# Changing a nanobody against a DUF3572 domain-containing protein

The target is a DUF3572 domain-containing protein from Alphaproteobacteria.

Target sequence: MNNHQAENIAIAALQYIAAHETYFDHFLASSGMEAEQIKHAITTVDFQISILDFICLDESLLLSFCQTAEIEPAEPYKAFQYLSYHN

Starting nanobody, numbered sequentially along the chain: QVQLQESGGGLVQAGGSLRLSCAASGITISGQRLAWYRQTPGKQRERIAIIYRMGVARYVDSVKGRFTISRDDAKNTMYLQMNSLIPEDTAVYYCNLDYSSGLSYENFWGRGTQVTVSS

The two are predicted to dock like this:
């Protein structure tokens, strides 16, 4: 796992959440953000960690995302750990 | 009724230490996102420390290595240990709880506690 791989997983997770209105609204509320702020926040490591923190704690969302992204279910958690400890 | 109550603020000399506490009542902090913010007059409230729901703590660069956020779920209380304080740390400190359960979301703030660091 490297920073580029972990960032790509976080961005893919956001795109997946954004395609689902209910999850997207919940993520925005839990992060204290408005949709307009996401363009500028998406490259920040703390925002990427927030996305992974959100998606990893909902098992159904996590599994459906991983299936769509064709990654193993453990990969989003590994990305969360990598970004949290190497940034 | 949900309340967050900060304590432990006060006046301290530069180089000193303080420990802030934030006791929660009416809501359980276990498994929730917890943060400390601070605000100086005329500036926006700044998040300085966070514990994510998966348990990882992170800090802004200005406090990293000096401040430690922690939680005691049995006491329903979060803490901020502040070491090597400098005058720039002078601010009102707020605790923050982001409660999330299913699709429900609620954000709670404490009233704040003043920390003043003298040179």
């Amino acid at each position: 796992m490297n920073n580029h791989q972990a960032e790509n997983i976080a961005i893919a997770a956001l795109q997946y959440i954004a395609a689902h209105e209910t999850y997207f609204d919940h993520f925005l509320a839990s992060s204290g953000m408005e949709a307009e702020q996401i363009k500028h926040a998406i490259t920040t490591v703390d925002f990427q960690i927030s996305i992974l923190d959100f998606i990893c704690l909902d098992e159904s969302l996590l599994l459906s995302f991983c299936q769509t992204a064709e990654i193993e279910p453990a990969e989003p958690y590994k990305a969360f750990q990598y970004l949290s400890y190497h940034n | 009724q949900v309340q967050l109550q900060e304590s432990g603020g006060g006046l301290v000399q530069a180089g000193g230490s303080l420990r802030l506490s934030c006791a929660a009542s009416g809501i359980t902090i276990s498994g929730q996102r917890l943060a400390w913010y601070r605000q100086t007059p005329g500036k926006q409230r700044e998040r300085i420390a966070i514990i994510y729901r998966m348990g990882v703590a992170r800090y802004v660069d200005s406090v990293k290595g000096r401040f430690t956020i922690s939680r005691d779920d049995a006491k329903n209380t979060m803490y901020l240990q502040m070491n090597s304080l400098i005058p720039e740390d002078t601010a009102v400190y707020y605790c923050n709880l982001d409660y999330s359960s299913g699709l429900s979301y609620e954000n709670f703030w404490g009233r704040g506690t003043q920390v003043t660091v003298s040179s």

Every structure and outcome here comes from computational prediction, and none has been confirmed by experiment.

## M54N

Met54, in the binder's CDR2 loop, lies against target Asp53, Cys56, Leu57, Tyr77 and Phe80, and its backbone hydrogen-bonds to that aspartate. Is M54N a change I would regret ordering?

Probably, since predicted binding gets far worse. No reliable bound arrangement emerges, so there are no new contacts to inspect. A short, polar amide is likely a poor match for this largely hydrophobic patch. Met54 stays.

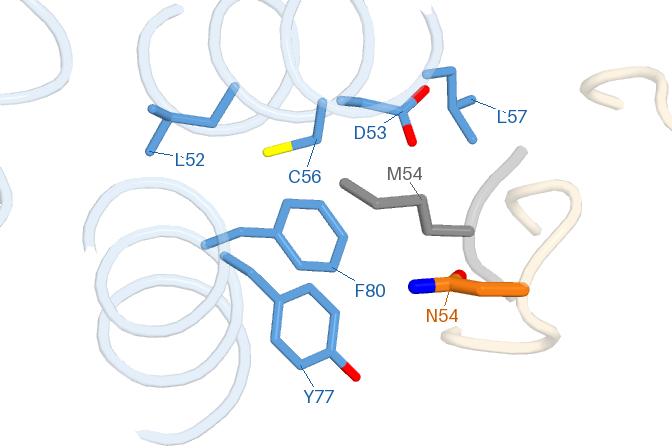
M54N laid onto the earlier design's pose, with the old side chain gray, the new one orange, and target residues including Cys56, Leu57, Tyr77 and Phe80 blue. Only one of the repeated predictions is pictured each time, with dashes for its possible hydrogen bonds; some don't hold up in repeat predictions, and the text doesn't count them.

## L103I

Leu103, in the binder's CDR3, only grazes target His26. Where does L103I land relative to the parent sequence, the best design so far?

The two are predicted to be on par. Isoleucine brushes His26 just as lightly, and moving a branch in the side chain probably matters little with so little contact. The change is not kept.

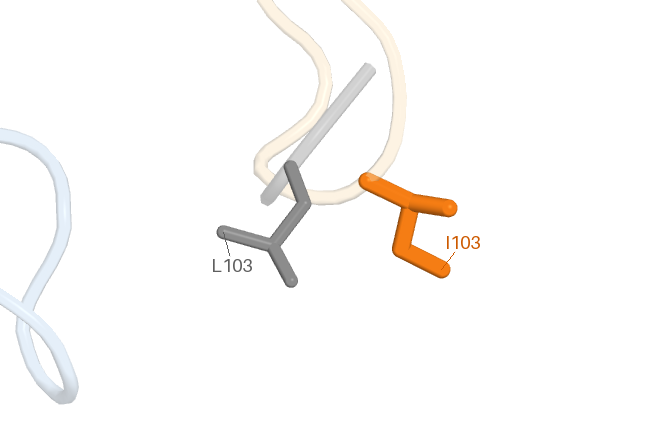
L103I with the old binder laid onto the new pose and no target residue near enough to draw.

## D98N

Asp98, in the binder's CDR3, makes only glancing contact with target Ser30. If D98N were made, would binding suffer?

No, predicted binding improves greatly. Asn98 rests against Ser30 and hydrogen-bonds to its backbone. Asparagine is about the size of aspartate, but it is uncharged and can donate a hydrogen bond, which probably makes it a better neighbor for a backbone carbonyl. D98N joins the parent sequence.

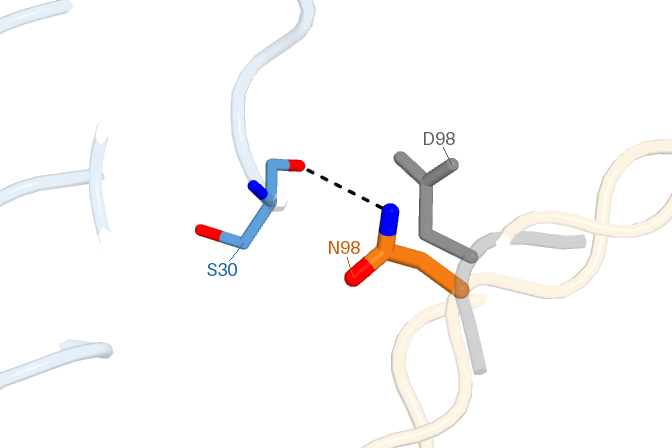
D98N beside target Ser30.

## M54L

The binder's Met54 still sits among target Asp53, Cys56, Leu57, Tyr77 and Phe80. How does M54L stack up against the new parent sequence?

It is roughly level in predicted binding. Leucine touches the same residues and keeps the backbone hydrogen bond to target Asp53, while binder Arg58 gains contact with target Ser84. The patch seems to accept another hydrophobic side chain of similar bulk, with no need for sulfur. Met54 is retained.

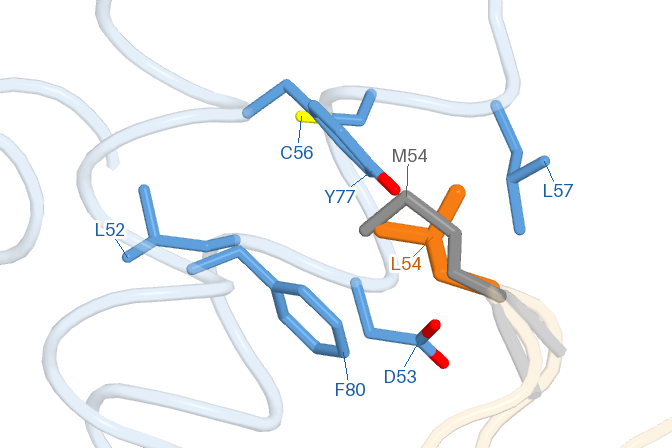
M54L among target Asp53, Cys56, Leu57, Tyr77 and Phe80.

## R53G

Arg53, in the binder's CDR2, leans on target Leu57 and hydrogen-bonds through its backbone to target Asp53. Would I regret ordering R53G?

Probably, as modelled binding gets worse. Glycine keeps the backbone bond but loses the Leu57 contact. Binder Arg33 gains a salt bridge to target Asp53 and a hydrogen bond to the backbone of target Ser50, which apparently cannot make up for the missing side chain. Glycine may also loosen the loop. Arg53 stays.

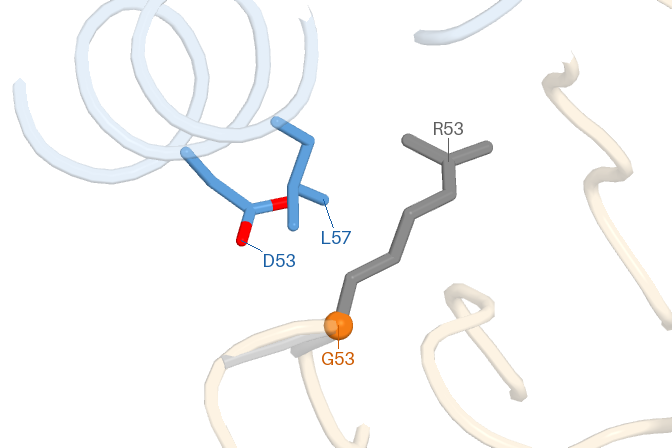
R53G with target Asp53 and Leu57.

## R33Q

Arg33, in the binder's CDR1, hydrogen-bonds to the backbone of target Ser30. Where does R33Q land relative to the parent sequence?

It lands above it in predicted binding. Gln33 only skims target Ser30 and Ser31, but binder Arg53 now bonds to the Ser30 backbone. The benefit may therefore be indirect, with a shorter, neutral residue leaving room for the other arginine to settle there. R33Q is carried forward alongside D98N.

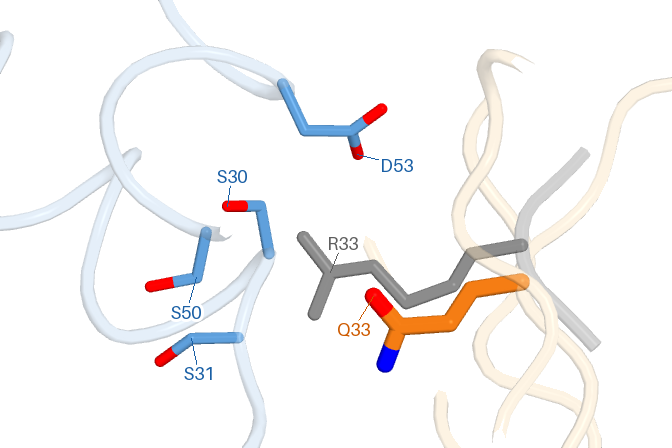
R33Q with target Ser30, Ser31, Ser50 and Asp53.

## L103I on the R33Q+D98N background

In the updated parent sequence, binder Leu103 rests more fully against target His26. If L103I were made now, would binding suffer?

No, it is expected to hold steady. Ile103 makes only faint contact with His26, which suggests that close packing at this spot contributes little. The parent sequence keeps leucine.

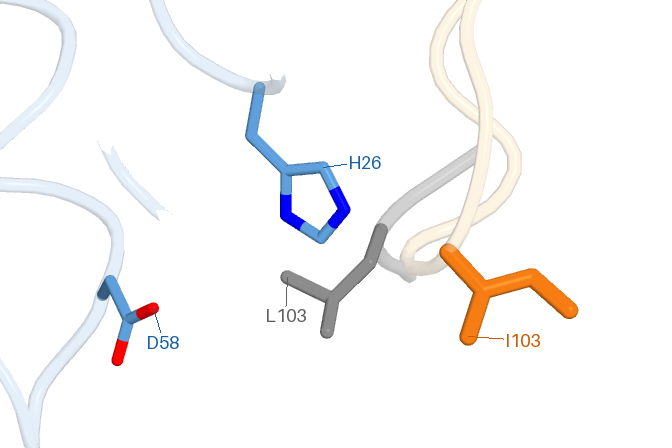
L103I near target His26 and Asp58.

## R58S

Arg58, in the binder's CDR2, forms a salt bridge with target Asp46, lies against Ile49 and Ser84, and hydrogen-bonds to the target backbone at Ser84 and Asn87. How does R58S stack up against the parent sequence?

It falls far behind in predicted binding. Serine scarcely reaches target Asp46 and Asn87. Elsewhere, binder Arg47 pairs with Asp46, binder Lys64 bonds to the Asn87 backbone, and binder Tyr52 meets target Phe80. These scattered gains seem a poor substitute for one long side chain tying several target residues together. Arg58 stays.

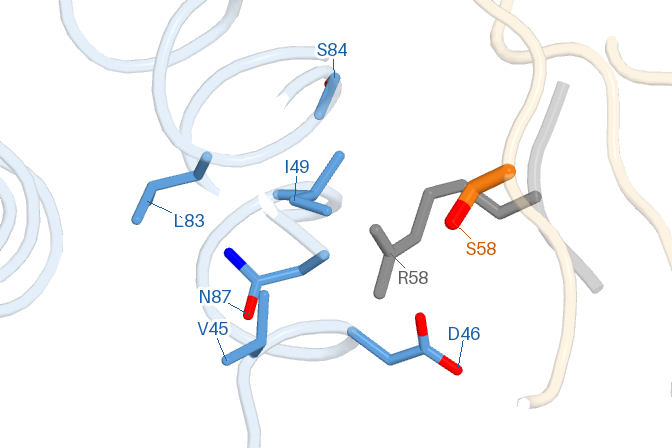
R58S with target Asp46, Ile49, Ser84 and Asn87.

## R58K

Lysine preserves the positive charge that binder Arg58 presents to target Asp46, and much of its reach toward target Ile49, Ser84 and Asn87. Is R58K an order I would regret?

Probably, because predicted binding is far worse. Lys58 keeps the packing and the bonds to the target backbone, but the salt bridge disappears. Binder Tyr52 also loses its hydrogen bond to the Asp46 backbone, and binder Val56 loses contact with target Tyr85. Arginine's broad guanidinium group can likely serve more partners at once than lysine's single amine. The candidate is dropped.

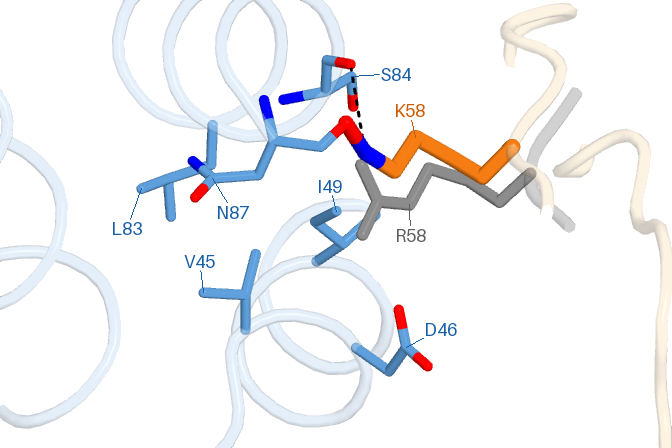
R58K with target Asp46, Ile49, Ser84 and Asn87.

## R53V

Binder Arg53 now bonds to the backbone of target Ser30, in addition to its contacts with target Asp53 and Leu57. Where does R53V land relative to the parent sequence?

The prediction puts it far below. Valine keeps the backbone bond to Asp53 and touches both Asp53 and Leu57, but the Ser30 bond is gone. Binder Met54 loses target Leu57, while binder Leu103 gains target Tyr23. Local packing apparently cannot replace arginine's long reach and polar tip, and the change is discarded.

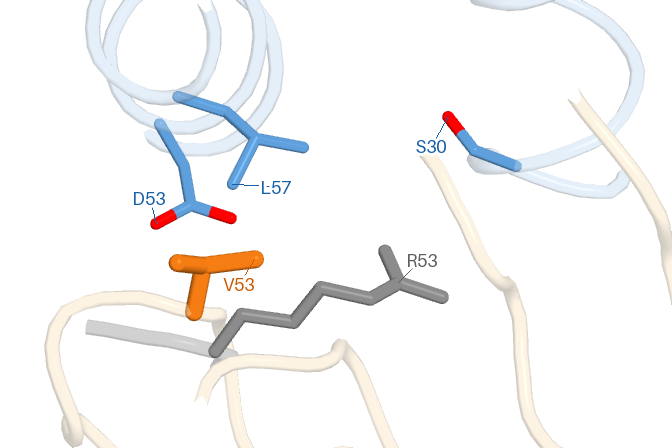
R53V with target Ser30, Asp53 and Leu57.

## R53H

Histidine puts a polar ring where binder Arg53 spans target Ser30, Asp53 and Leu57. If R53H were made, would binding suffer?

Yes, it is predicted to suffer. His53 keeps the backbone bond to target Asp53, adds a side-chain bond to it, and touches Asp53 and Leu57, yet makes no bond to Ser30. Binder Met54, Leu103 and Tyr105 lose contact with target Leu57, His26 and Ser30, respectively, while binder Tyr52 gains target Phe80 and binder Asn107 bonds to the backbone of target Ala29. The ring may be too short to bridge the site as arginine does. Arg53 remains.

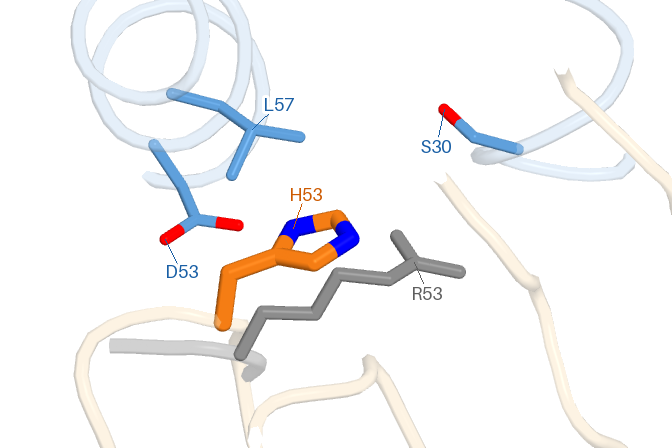
R53H with target Ser30, Asp53 and Leu57.

## M54K

Lysine is long and unbranched like binder Met54, which nestles against target Asp53, Cys56, Leu57, Tyr77 and Phe80. How does M54K compare with the parent sequence?

It is far behind in predicted binding, and the complex cannot be modelled with confidence. Burying a charged amine among hydrophobic residues is probably too costly, even with an aspartate nearby. The change is not kept.

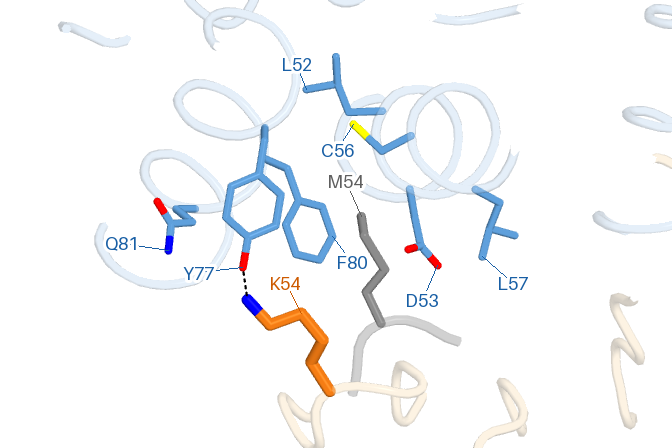
M54K among target Asp53, Cys56, Leu57, Tyr77 and Phe80.

## Y52E

Tyr52, in the binder's CDR2, lies across target Ile49, Ser50 and Asp53 and hydrogen-bonds to the backbone of target Asp46. Would I regret ordering Y52E?

Probably, for computed binding drops sharply. The candidate has no dependable placement on the target. A plausible explanation is that glutamate removes the ring covering this helix and brings a negative charge close to the target's aspartates. Tyr52 stays.

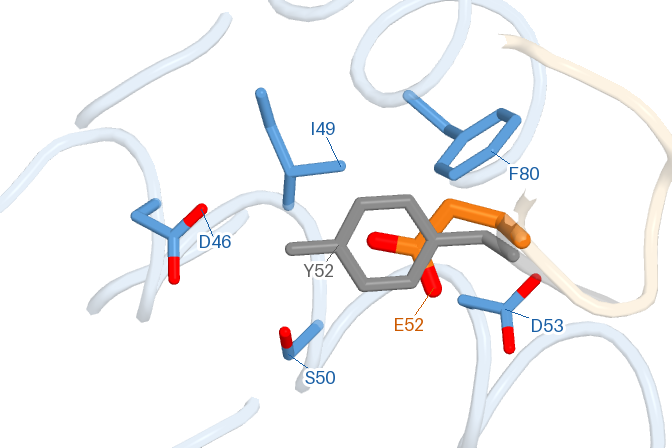
Y52E with target Asp46, Ile49, Ser50, Asp53 and Phe80.

## M54A

Alanine is nonpolar but much smaller than binder Met54, which contacts target Asp53, Cys56, Leu57, Tyr77 and Phe80. Where does M54A land relative to the parent sequence?

It lands far below in predicted binding. Ala54 reaches only Tyr77 and Phe80, and its backbone no longer bonds to Asp53. Binder Tyr52 gains target Phe80 but loses target Ser50 and its bond to Asp46, and binder Arg53 loses its bond to target Ser30. Hydrophobic bulk here seems to help seat the neighboring loop residues too. Met54 is retained.

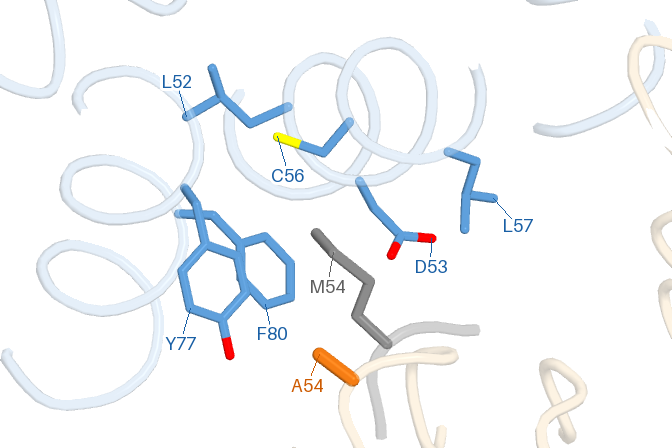
M54A among target Asp53, Cys56, Leu57, Tyr77 and Phe80.

## Y52N

Asparagine offers a small, neutral amide where binder Tyr52 covers target Ile49, Ser50 and Asp53 and bonds to the Asp46 backbone. If Y52N were made, would binding suffer?

Yes, it is predicted to suffer badly, and no trustworthy bound structure results. Since a neutral replacement also fares poorly, charge repulsion is unlikely to be the whole story for glutamate. Loss of the large aromatic ring is the likelier common cause. The candidate is set aside.

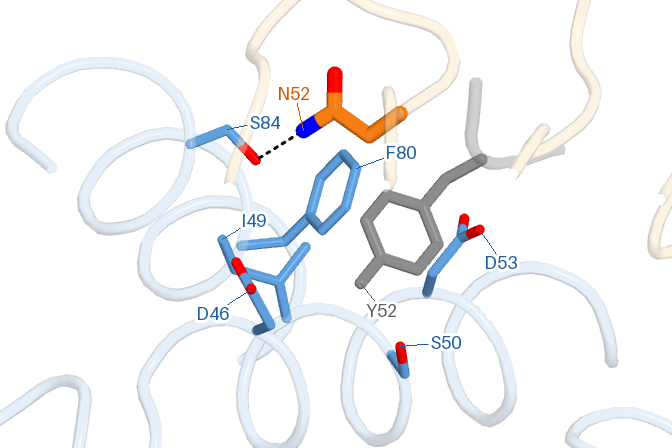
Y52N with target Asp46, Ile49, Ser50, Asp53 and Phe80.

## N98L

In the current parent sequence, binder Asn98 hydrogen-bonds to the backbone of target Ala29. Leucine has a similar shape but is nonpolar. How does N98L stack up?

It trails far behind in modelled binding. Leu98 touches target Ser30 without forming a hydrogen bond, and binder Arg53 loses its own bond to Ser30. Neither leucine nor the original aspartate offers a side-chain donor, which suggests that asparagine's advantage goes beyond being uncharged. Asn98 stays.

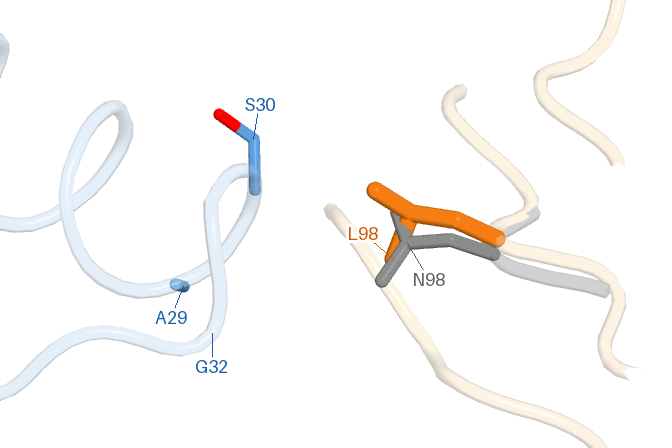
N98L beside target Ala29, Ser30 and Gly32.

## Y52W

Tryptophan enlarges the aromatic surface that binder Tyr52 lays on target Ile49, Ser50 and Asp53, but lacks the hydroxyl that reaches the Asp46 backbone. Is Y52W something I would regret ordering?

Probably, as predicted binding gets worse, though less severely than with glutamate or asparagine. Trp52 keeps the packing and adds target Phe80, but loses the Asp46 bond. Binder Arg47 forms a salt bridge with Asp46, and the backbone of target Ser30 gains a bond from binder Asn98 while losing the one from binder Arg53. A ring seems to preserve much of the fit, with tyrosine's size and hydroxyl suiting it better. Tyr52 remains.

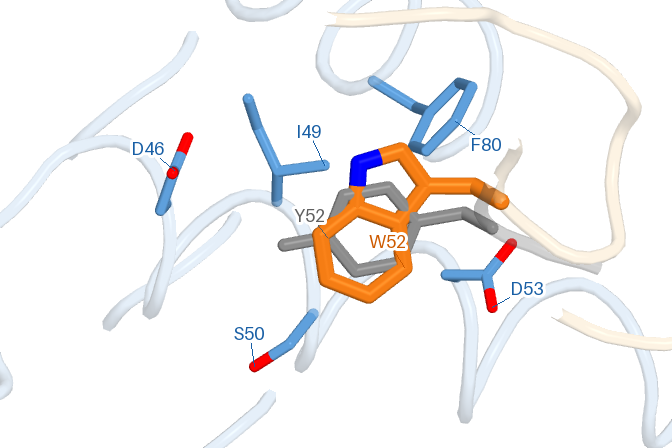
Y52W with target Asp46, Ile49, Ser50, Asp53 and Phe80.

## L103F

Phenylalanine places an aromatic ring where binder Leu103 meets target His26. Where does L103F land relative to the parent sequence?

It is on par in predicted binding. Phe103 rests against His26 as leucine does and finds no new partner. This position appears indifferent among the hydrophobic residues tried, and leucine is kept.

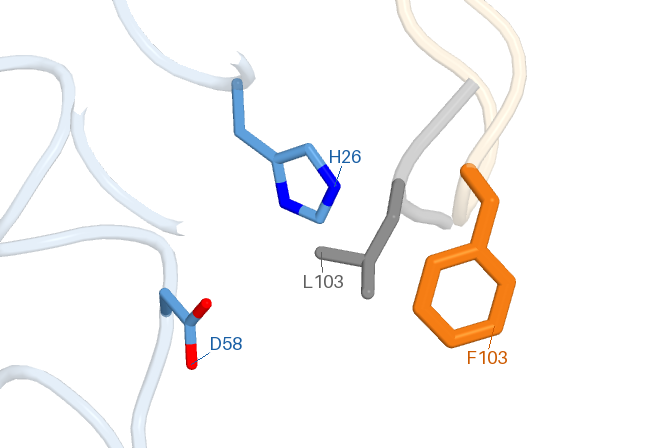
L103F near target His26 and Asp58.

## R58L

Leucine offers only hydrocarbon where binder Arg58 pairs with target Asp46, lies along Ile49 and Ser84, and bonds to the target backbone at Ser84 and Asn87. If R58L were made, would binding suffer?

Yes, a large loss is predicted. Leu58 touches target Asp46, Ile49 and Asn87 but makes none of the polar links. Binder Arg47 takes up a salt bridge to Asp46, and binder Val56 loses target Tyr85. As with serine and lysine, supplying only part of arginine's chemistry seems insufficient. The change is not kept.

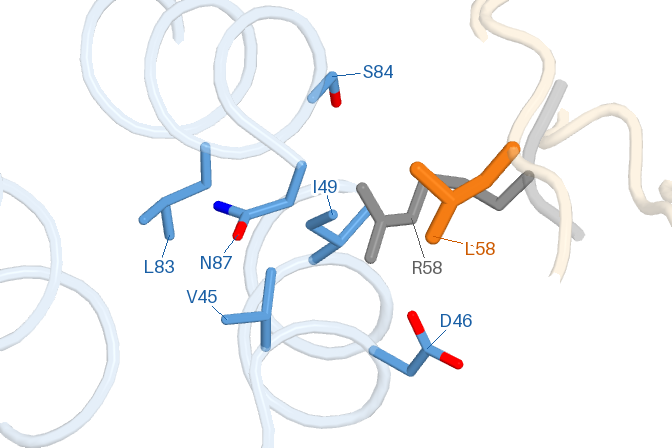
R58L with target Asp46, Ile49, Ser84 and Asn87.

## R33Q+D98N

The best design overall is R33Q+D98N. It is predicted to bind far better than the starting nanobody, and its interface is modelled with confidence.

Final sequence: QVQLQESGGGLVQAGGSLRLSCAASGITISGQQLAWYRQTPGKQRERIAIIYRMGVARYVDSVKGRFTISRDDAKNTMYLQMNSLIPEDTAVYYCNLNYSSGLSYENFWGRGTQVTVSS

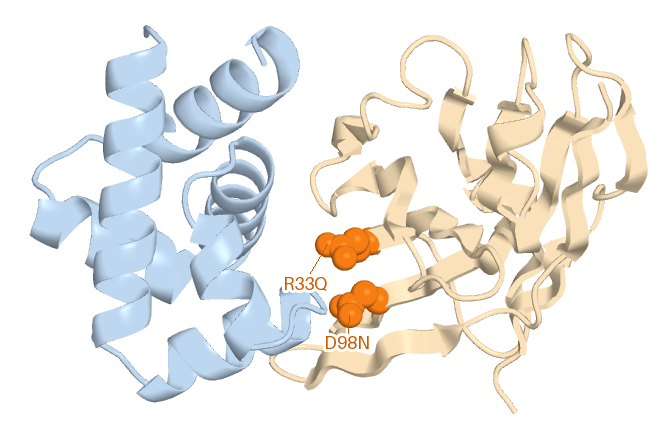
The whole final complex, with the target pale blue, the binder pale orange and the R33Q+D98N side chains as orange spheres.

## What this target wants from a binder

The predictions favor an interface carried by the binder's CDR2. Position 52 does best with tyrosine, which covers the target helix around Ile49 and reaches the Asp46 backbone. Position 54 needs a sizeable hydrophobic residue, methionine or leucine, against target Cys56, Leu57, Tyr77 and Phe80. Arginine is preferred at position 53, linking target Ser30, Asp53 and Leu57, and at position 58, linking target Asp46 with Ser84 and Asn87. Binder Val56 touches target Phe80, Ser84 and Tyr85, but no candidate tests it.

Near target Ala29 and Ser30, the predictions favor neutral amides on the binder: asparagine at 98 as a donor to the target backbone, and glutamine over arginine at 33. Binder position 103 accepts leucine, isoleucine or phenylalanine about equally.

The predictions argue against small, polar or charged residues at binder position 54, removing the ring at 52, losing the donor at 98, and replacing either CDR2 arginine, even with lysine at 58.